# Refining a minibinder against a GmrSD N-terminal domain protein

Our target was the GmrSD restriction endonucleases N-terminal domain-containing protein from Gammaproteobacteria.

Target sequence: MNSNEEKALIELESKKEKVEQKLKKFRKNISFQTREWSIESILEKFINPDDFDDEYSGELYIPDYQRKYKWNNKIASRFIESILIGFPIPYIFISNIESDDNEFDGRIEIIDGSQRIRALKYFINNKIILSDLKEVQELDGFTFNDLSIGVQRRFKRSTLRLVELLGDTESNESMRRDLFERINSGSVALNAMEQRRGTDYANSKFYKEVLVACVNNELFQKLAPLSDKKYEDKDREELVLRFFAYSEELDKYKGTVAPFLDSYLKSKKSINDDDILAKLLLKFTTMLEFVEKYFPSGFRKTPNSKVTYRTFFEAIAVGVTLALDNKPKLKPKNFVASWIFNDDFKKIIASDSANNTQKLKARIEYVKTKLLED

Starting binder: DDEEEEIKELLFKLLDEMRDFRMDGGEEGSEEEFLEIQELFEKLLEKSPSPEMFINFIQFQRLYFGYD

Modelled complex:
Amino acid sequence: MNSNEEKALIELESKKEKVEQKLKKFRKNISFQTREWSIESILEKFINPDDFDDEYSGELYIPDYQRKYKWNNKIASRFIESILIGFPIPYIFISNIESDDNEFDGRIEIIDGSQRIRALKYFINNKIILSDLKEVQELDGFTFNDLSIGVQRRFKRSTLRLVELLGDTESNESMRRDLFERINSGSVALNAMEQRRGTDYANSKFYKEVLVACVNNELFQKLAPLSDKKYEDKDREELVLRFFAYSEELDKYKGTVAPFLDSYLKSKKSINDDDILAKLLLKFTTMLEFVEKYFPSGFRKTPNSKVTYRTFFEAIAVGVTLALDNKPKLKPKNFVASWIFNDDFKKIIASDSANNTQKLKARIEYVKTKLLED
Amino acid sequence: DDEEEEIKELLFKLLDEMRDFRMDGGEEGSEEEFLEIQELFEKLLEKSPSPEMFINFIQFQRLYFGYD
Repeated sequence: MNSNEEKALIELESKKEKVEQKLKKFRKNISFQTREWSIESILEKFINPDDFDDEYSGELYIPDYQRKYKWNNKIASRFIESILIGFPIPYIFISNIESDDNEFDGRIEIIDGSQRIRALKYFINNKIILSDLKEVQELDGFTFNDLSIGVQRRFKRSTLRLVELLGDTESNESMRRDLFERINSGSVALNAMEQRRGTDYANSKFYKEVLVACVNNELFQKLAPLSDKKYEDKDREELVLRFFAYSEELDKYKGTVAPFLDSYLKSKKSINDDDILAKLLLKFTTMLEFVEKYFPSGFRKTPNSKVTYRTFFEAIAVGVTLALDNKPKLKPKNFVASWIFNDDFKKIIASDSANNTQKLKARIEYVKTKLLED
Repeated sequence: DDEEEEIKELLFKLLDEMRDFRMDGGEEGSEEEFLEIQELFEKLLEKSPSPEMFINFIQFQRLYFGYD
């Protein structure tokens, strides 16, 4: 090996090391940062494909795989109303673009929010006549130019929050396209019960013989209708699990539901005694029969409701069971309708932070106490 | 470590709040409940960003606002 061959090998090794270091830095996870831009600034940068033939001329653009403008006037009007009155609005999600082509490098692709940005542009350009407003119906029939100049100025200065994705999305269009497809596919939302199904408790006799039987109970389904068919079985498992955990171990509840239910499930994992399991099942079915007999709306908020609110189920199911623990042959002295629909109960149920220990106990105790009143 | 435990606690709180928000119909949920959940998403995205959390945040916002 001569001196020139040795130099070439050293240069190749140095290049390999630089490439490896660069690849390690590039393997970072997706991250983000937030930006706050005025509507005026967003629209200055924005190129609406409906208005221009050159989709590469603007800094802020809609990729070709996103749908065309689909908002009806009602949806657009209500979004504009939220801005005018200062109500919360959804964030816009964007990605910076890294490209070897200087013409495209540093452009900003919209990941989510293209319909909203289009609606803003159409409104400022007087292409939208406000209609079907919910909060300020006096603005029905107004265009942007019909607003006072002060309102127009404040609207243009209103800021939106943009969430900019960083990392692999900046250089990987296939990844951005995949994110968009997953967002629109109706992907499964986060669900605590799906996390619990990934544990060993699903093999337990408690799960198979008690939990599943309670979920499939036809009276339970009649008294507690659920609206979201996609999650119905998982939601019923959660309600049943909350019933058992709260009715048996309420004094151990510390304000966080997930670890409390996990601890309860772990305590039931090794039960093989058929008499214990039968008693648990009987507890649930006895509670259901009592609710059917005395509660005019079952677990529902009102007689006309087609859905069951979790806080009502918890208060009624656990409150009934604790009252029956106190007085097994309980017959309520007062009609349940005399208190279940009143404003006192509504206040207890409607409190913020419903999983707070004192608020959870208060709604259960209210039902228990009302049932036991002379 | 302490940061990993904090992320875990935030994730469990988010799971509880999201499930309760969905089961309470979203429509009954107050603006305060929505803002609380949004803050949890923001904290988790800052501390432990992931594609799944990002997708779920967008889907949460669509659920509350009822549009895409």

Every structure and outcome here is a model's prediction, plausible but never checked by experiment.

## 1. Phe12Asp and Leu63Lys

We began with Phe12Asp in the binder's first helix and Leu63Lys in its third. Neither original residue had a steady partner on the target.

This design was predicted to bind more tightly, and it became the baseline. Asp12 settled against target Thr256 and Pro259, while Lys63 grazed target Asp228. The new loop contact may have helped, but we could not credit either swap alone.

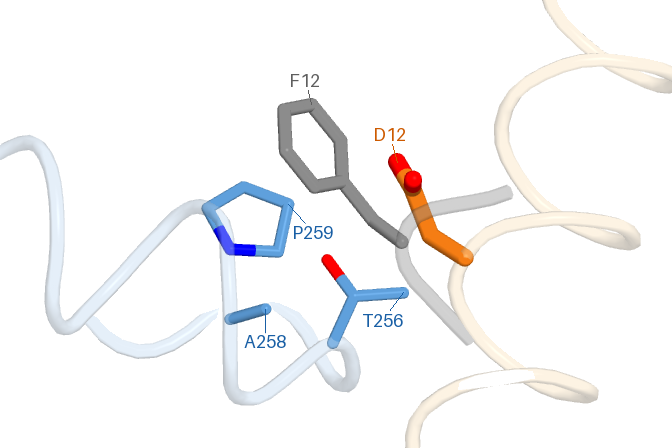
Phe12Asp, with the old side chain in gray, the new one in orange, and target Thr256, Ala258 and Pro259 in blue. The close-ups each come from a single predicted structure, whose polar contacts are dashed; only those that persist from model to model count as bonds in the text.

## 2. Arg22Thr and Glu33Asp

Next came Arg22Thr and Glu33Asp. In helix 1, Arg22 had lain against target Leu190 and Tyr231 and formed a salt bridge with Asp235. In helix 2, Glu33 had hydrogen-bonded to target Ser351.

Predicted binding was weaker than the baseline's. Asp33 kept the hydrogen bond, but Thr22 hardly reached target Asp235, so losing arginine's length and charge was the likelier cause.

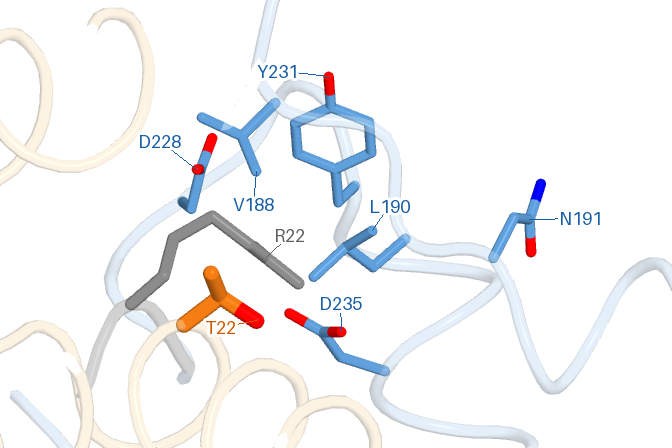
Arg22Thr beside target Leu190, Tyr231 and Asp235.

## 3. Met18Glu and Glu33Lys

Back on the baseline, Met18Glu replaced a helix 1 residue that brushed target Leu190, and Glu33Lys reversed the charge on the partner of target Ser351.

The pair was expected to reduce affinity. Glu18 still only brushed the leucine, and Lys33 found no lasting partner. The missing hydrogen bond or a charge beside a greasy side chain could each have been responsible.

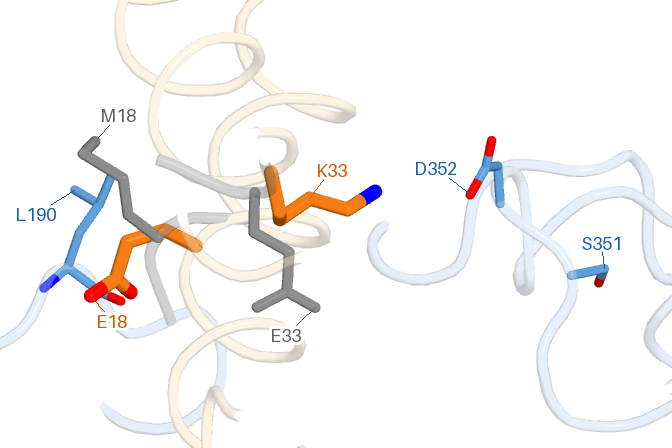
Glu33Lys and Met18Glu with target Leu190, Ser351 and Asp352.

## 4. Lys13Asp and Asn56Arg

Here Lys13Asp changed a helix 1 residue in faint contact with target Thr256, and Asn56Arg changed a helix 3 residue resting on target Leu190.

Predicted affinity was lower. Asp13 made no steady contact, although Arg56 hydrogen-bonded to the backbone of target Leu190 and reached Asn191. Elsewhere, binder Asp12 left target Pro259 and binder Glu33 lost its hydrogen bond, which perhaps outweighed those gains.

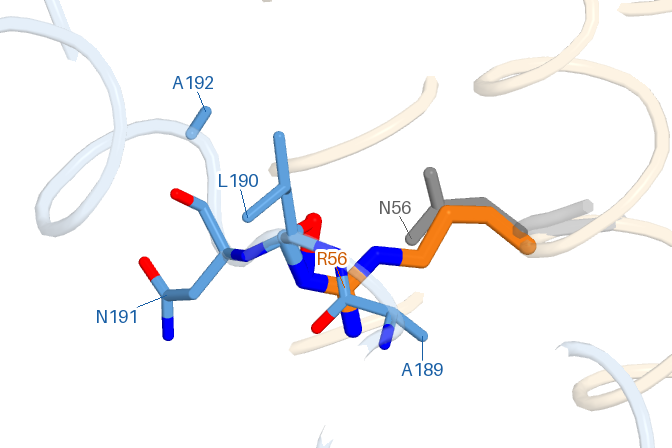
Asn56Arg alongside target Ala189, Leu190, Asn191 and Ala192.

## 5. Arg22Ala and Ile58Leu

Arg22Ala removed the arginine that paired with target Asp235. With it came Ile58Leu in helix 3, where isoleucine had touched target Phe93, Asp112 and Ile183.

The result was expected to be a weaker binder. Leu58 kept the same neighbors, whereas Ala22 held only target Leu190. As with threonine, the lost salt bridge and tyrosine contact looked like the cost, though neither design isolated position 22.

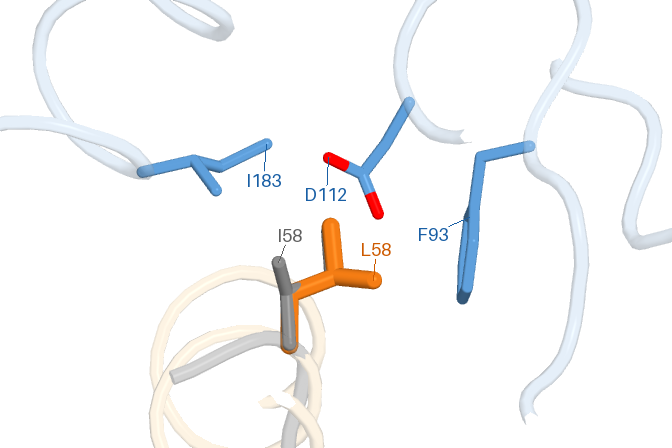
Ile58Leu among target Phe93, Asp112 and Ile183.

## 6. Pro51Ile

Then we had a single swap, Pro51Ile, early in helix 3. The proline had leaned on target Ile30.

Predicted binding was stronger, and this design became the baseline. Ile51 nestled against target Phe32 and Leu165, and the whole binder shifted, bringing its Leu11 and Leu14 onto target Met193 and its Leu15 onto target Leu190. A larger hydrophobic side chain probably suited that patch, and the repositioning may have added to the benefit.

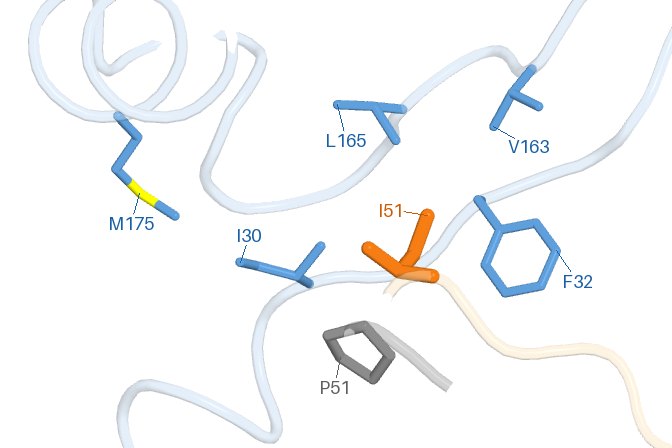
Pro51Ile with target Ile30, Phe32 and Leu165.

## 7. Leu14Asp and Glu52Lys

Leu14Asp replaced one of those helix 1 leucines on target Met193. Glu52Lys, in helix 3, replaced a residue that had formed a salt bridge with target Arg182 and a hydrogen bond with Asn191.

This design was predicted to bind far more weakly. Neither new residue held on to the target, the binder shifted, and its Leu11 and Leu15 came off target Met193. Aspartate was probably a poor match for methionine, as was lysine for a positively charged arginine.

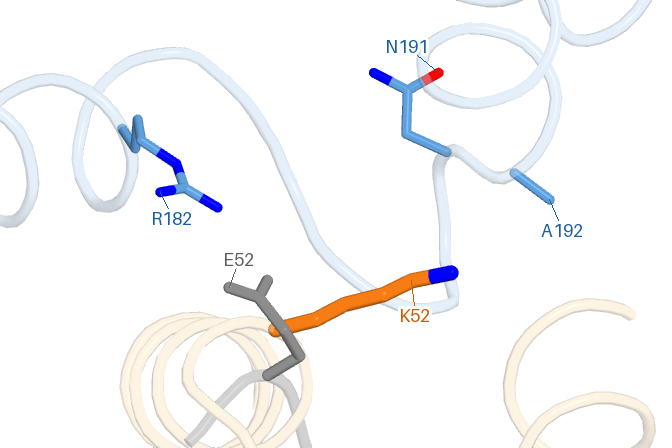
Glu52Lys near target Arg182, Asn191 and Ala192.

## 8. Leu11Phe and Glu33Phe

Leu11Phe and Glu33Phe brought in aromatic rings. Leu11 had touched target Met193, while Glu33 had hydrogen-bonded to target Ser351 and the backbone of Asp352.

Predicted affinity fell below the baseline's. Phe11 kept the methionine contact and added target Arg196, but Phe33 merely skimmed Asp352. A ring could not replace glutamate's hydrogen bonds, though bulk at either position might also have been the trouble.

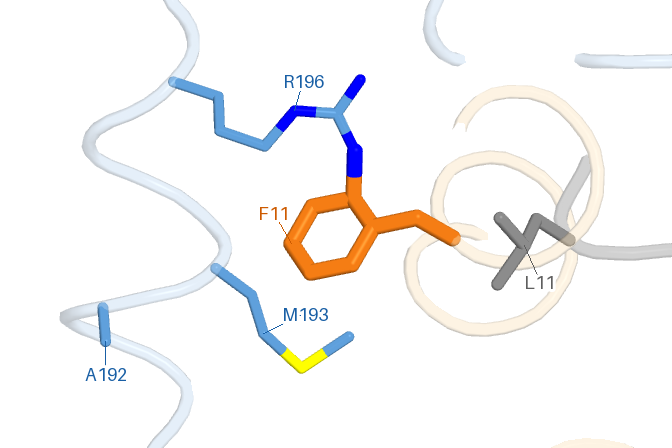
Leu11Phe with target Ala192, Met193 and Arg196.

## 9. Glu33Ser and Arg62Phe

Glu33Ser shortened that same hydrogen-bonding residue, and Arg62Phe changed helix 3. Arg62 had a salt bridge with target Asp112, a hydrogen bond to Asn184 and contact with Ile183, and it sat near the positive Arg116.

Together the swaps were expected to enhance affinity, and both entered the baseline. Ser33 made only glancing contacts, while Phe62 fitted against target Pro90, Asp112, Arg116 and Ile183. Better packing and relief from charge repulsion plausibly outweighed the lost polar bonds, although serine's share remained unknown.

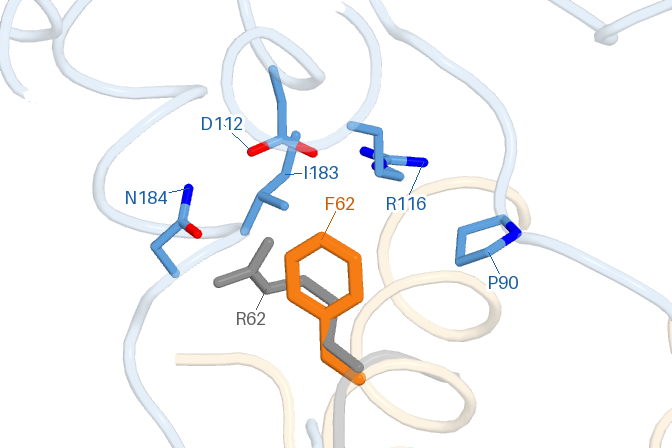
Arg62Phe amid target Pro90, Asp112, Arg116, Ile183 and Asn184.

## 10. Tyr67Phe and Asp68Asn

Tyr67Phe and Asp68Asn took us to the binder's tail. Tyr67 had rested against target Trp71, Ile75 and Pro90, and Asp68 had just reached target Asn184.

The design was predicted to bind more weakly. Phe67 kept those neighbors and added target Phe79, and Asn68 stayed marginal, so local contacts did not explain the result. Farther away, binder Asn56 lost hydrogen bonds to target Ala189 and Asn191.

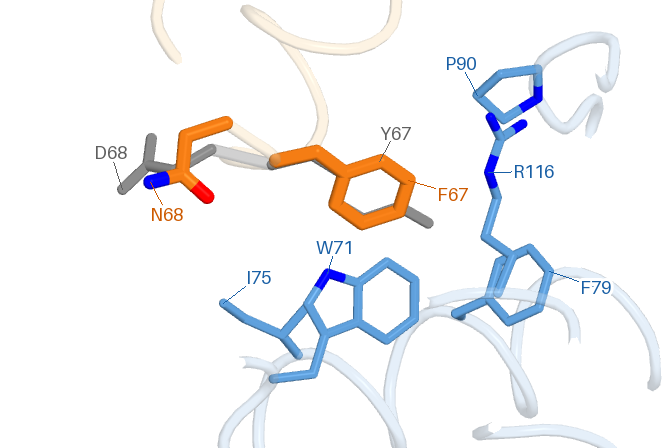
Tyr67Phe and Asp68Asn with target Trp71, Ile75, Phe79 and Pro90.

## 11. Gly29Glu and Ile58Asn

Gly29Glu altered a binder loop residue with no steady target contact. Ile58Asn put a polar group where isoleucine had met target Pro90, Phe93 and Ile183.

Predicted affinity was about the same, so the baseline stood. Glu29 remained unengaged, and Asn58 lay against target Tyr91 and Phe93, hydrogen-bonding to the tyrosine's backbone. That bond may have offset the lost hydrophobic contact.

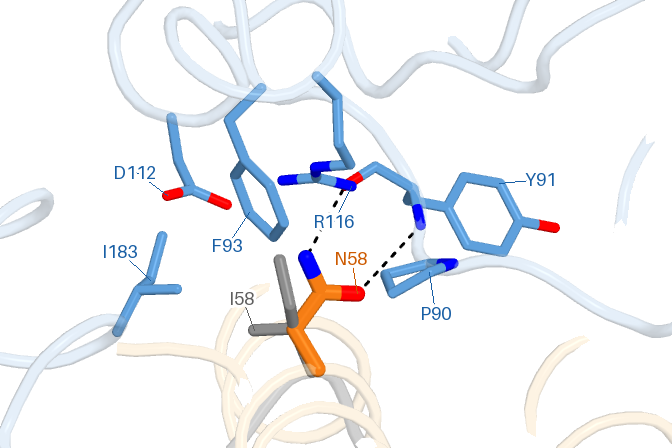
Ile58Asn with target Pro90, Tyr91, Phe93 and Ile183.

## 12. Tyr67Phe

Tyr67Phe then appeared alone, removing only the hydroxyl from the ring beside target Trp71, Ile75 and Pro90.

Predicted binding was far weaker. The ring again gained target Phe79, but binder Leu15 and Arg19 lost target Leu190, and binder Met18 lost target Met193. The hydroxyl therefore seemed to matter, although its immediate contacts did not tell us why.

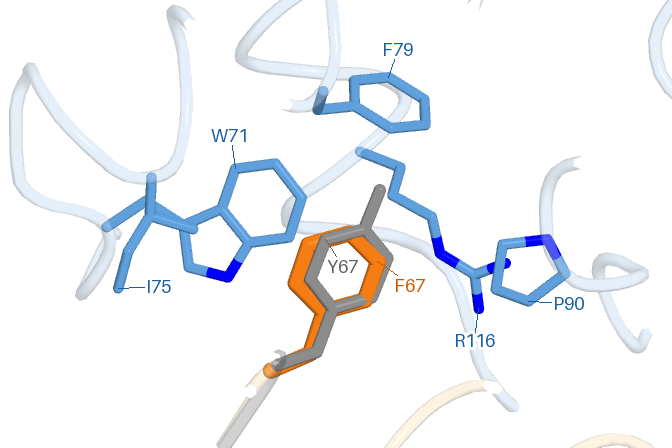
Tyr67Phe beside target Trp71, Ile75, Phe79 and Pro90.

## 13. Ile58Asn and Tyr67Phe

This design combined Ile58Asn and Tyr67Phe. Both original residues had touched target Pro90, the isoleucine also meeting Phe93 and Ile183, and the tyrosine Trp71 and Ile75.

It was expected to be a much weaker binder than the baseline. Asn58 again bonded to the backbone of target Tyr91, but Phe67 lost Pro90, and helix 1 gave up contacts with target Leu190 and Met193. Given the previous design, Tyr67Phe was the likelier culprit.

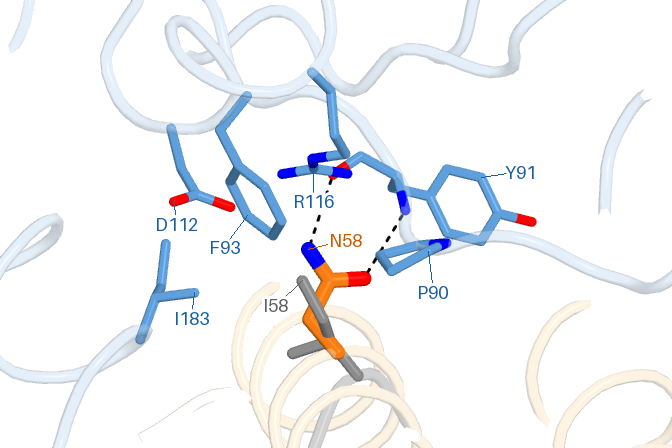
Ile58Asn near target Pro90, Tyr91 and Phe93.

## 14. Asp16Lys

Asp16Lys reversed a charge in helix 1. The aspartate had touched target Thr256 and Val257 and hydrogen-bonded to the backbone of Val257 and Ala258.

The swap was expected to reduce affinity. Lys16 touched target Ala258, but it lost those bonds and sat near target Arg197. Lysine's inability to accept hydrogen bonds from backbone amides, together with repulsion from the arginine, offered a likely explanation.

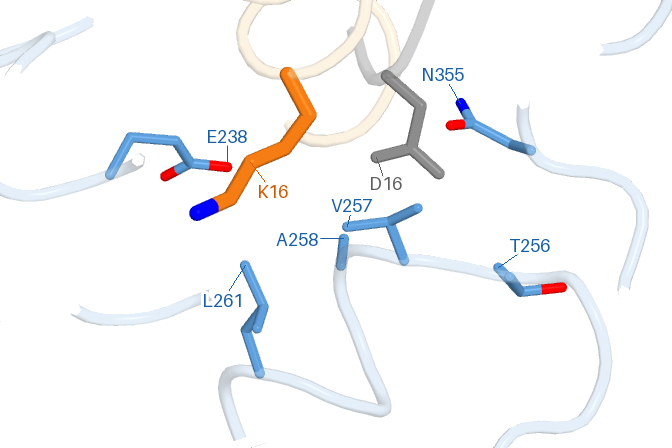
Asp16Lys with target Thr256, Val257 and Ala258.

## What the predictions favored

The best was design 9, carrying Phe12Asp, Glu33Ser, Pro51Ile, Arg62Phe and Leu63Lys. It was predicted to bind far more tightly than the starting binder, with a confidently modelled interface.

Final binder: DDEEEEIKELLDKLLDEMRDFRMDGGEEGSEESFLEIQELFEKLLEKSPSIEMFINFIQFQFKYFGYD

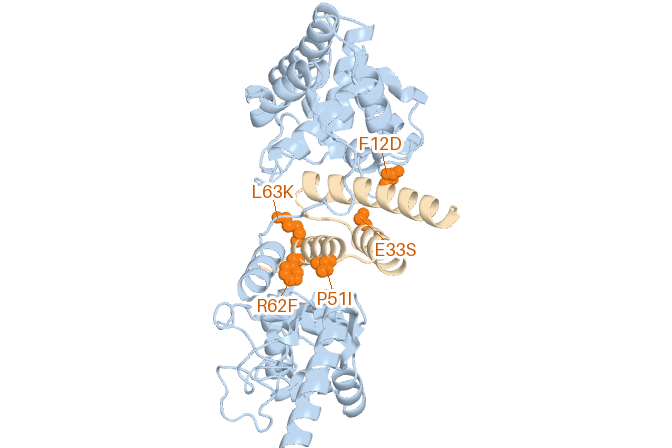
The final complex, with the target in pale blue, the binder in pale orange and the changed side chains as orange spheres.

So what did this target want? Along binder helix 3, the predictions favored hydrophobic side chains: isoleucine at 51 against target Phe32 and Leu165, and probably phenylalanine at 62 against target Pro90 and Ile183. Position 58 appeared to tolerate an asparagine that bonded to the target backbone. In helix 1, the favored design kept Leu11, Leu14, Leu15 and Met18 around target Met193.

The predictions also favored matched polar partners: binder Asp16 at the backbone of target Val257 and Ala258 and, judging from paired swaps, binder Arg22 at target Asp235 and binder Glu52 at target Arg182. They argued against lysine at 16 or 52, acidic residues at 14 or 18, and short side chains at 22. And in the tail they favored keeping Tyr67, since every design with phenylalanine there had lower predicted affinity.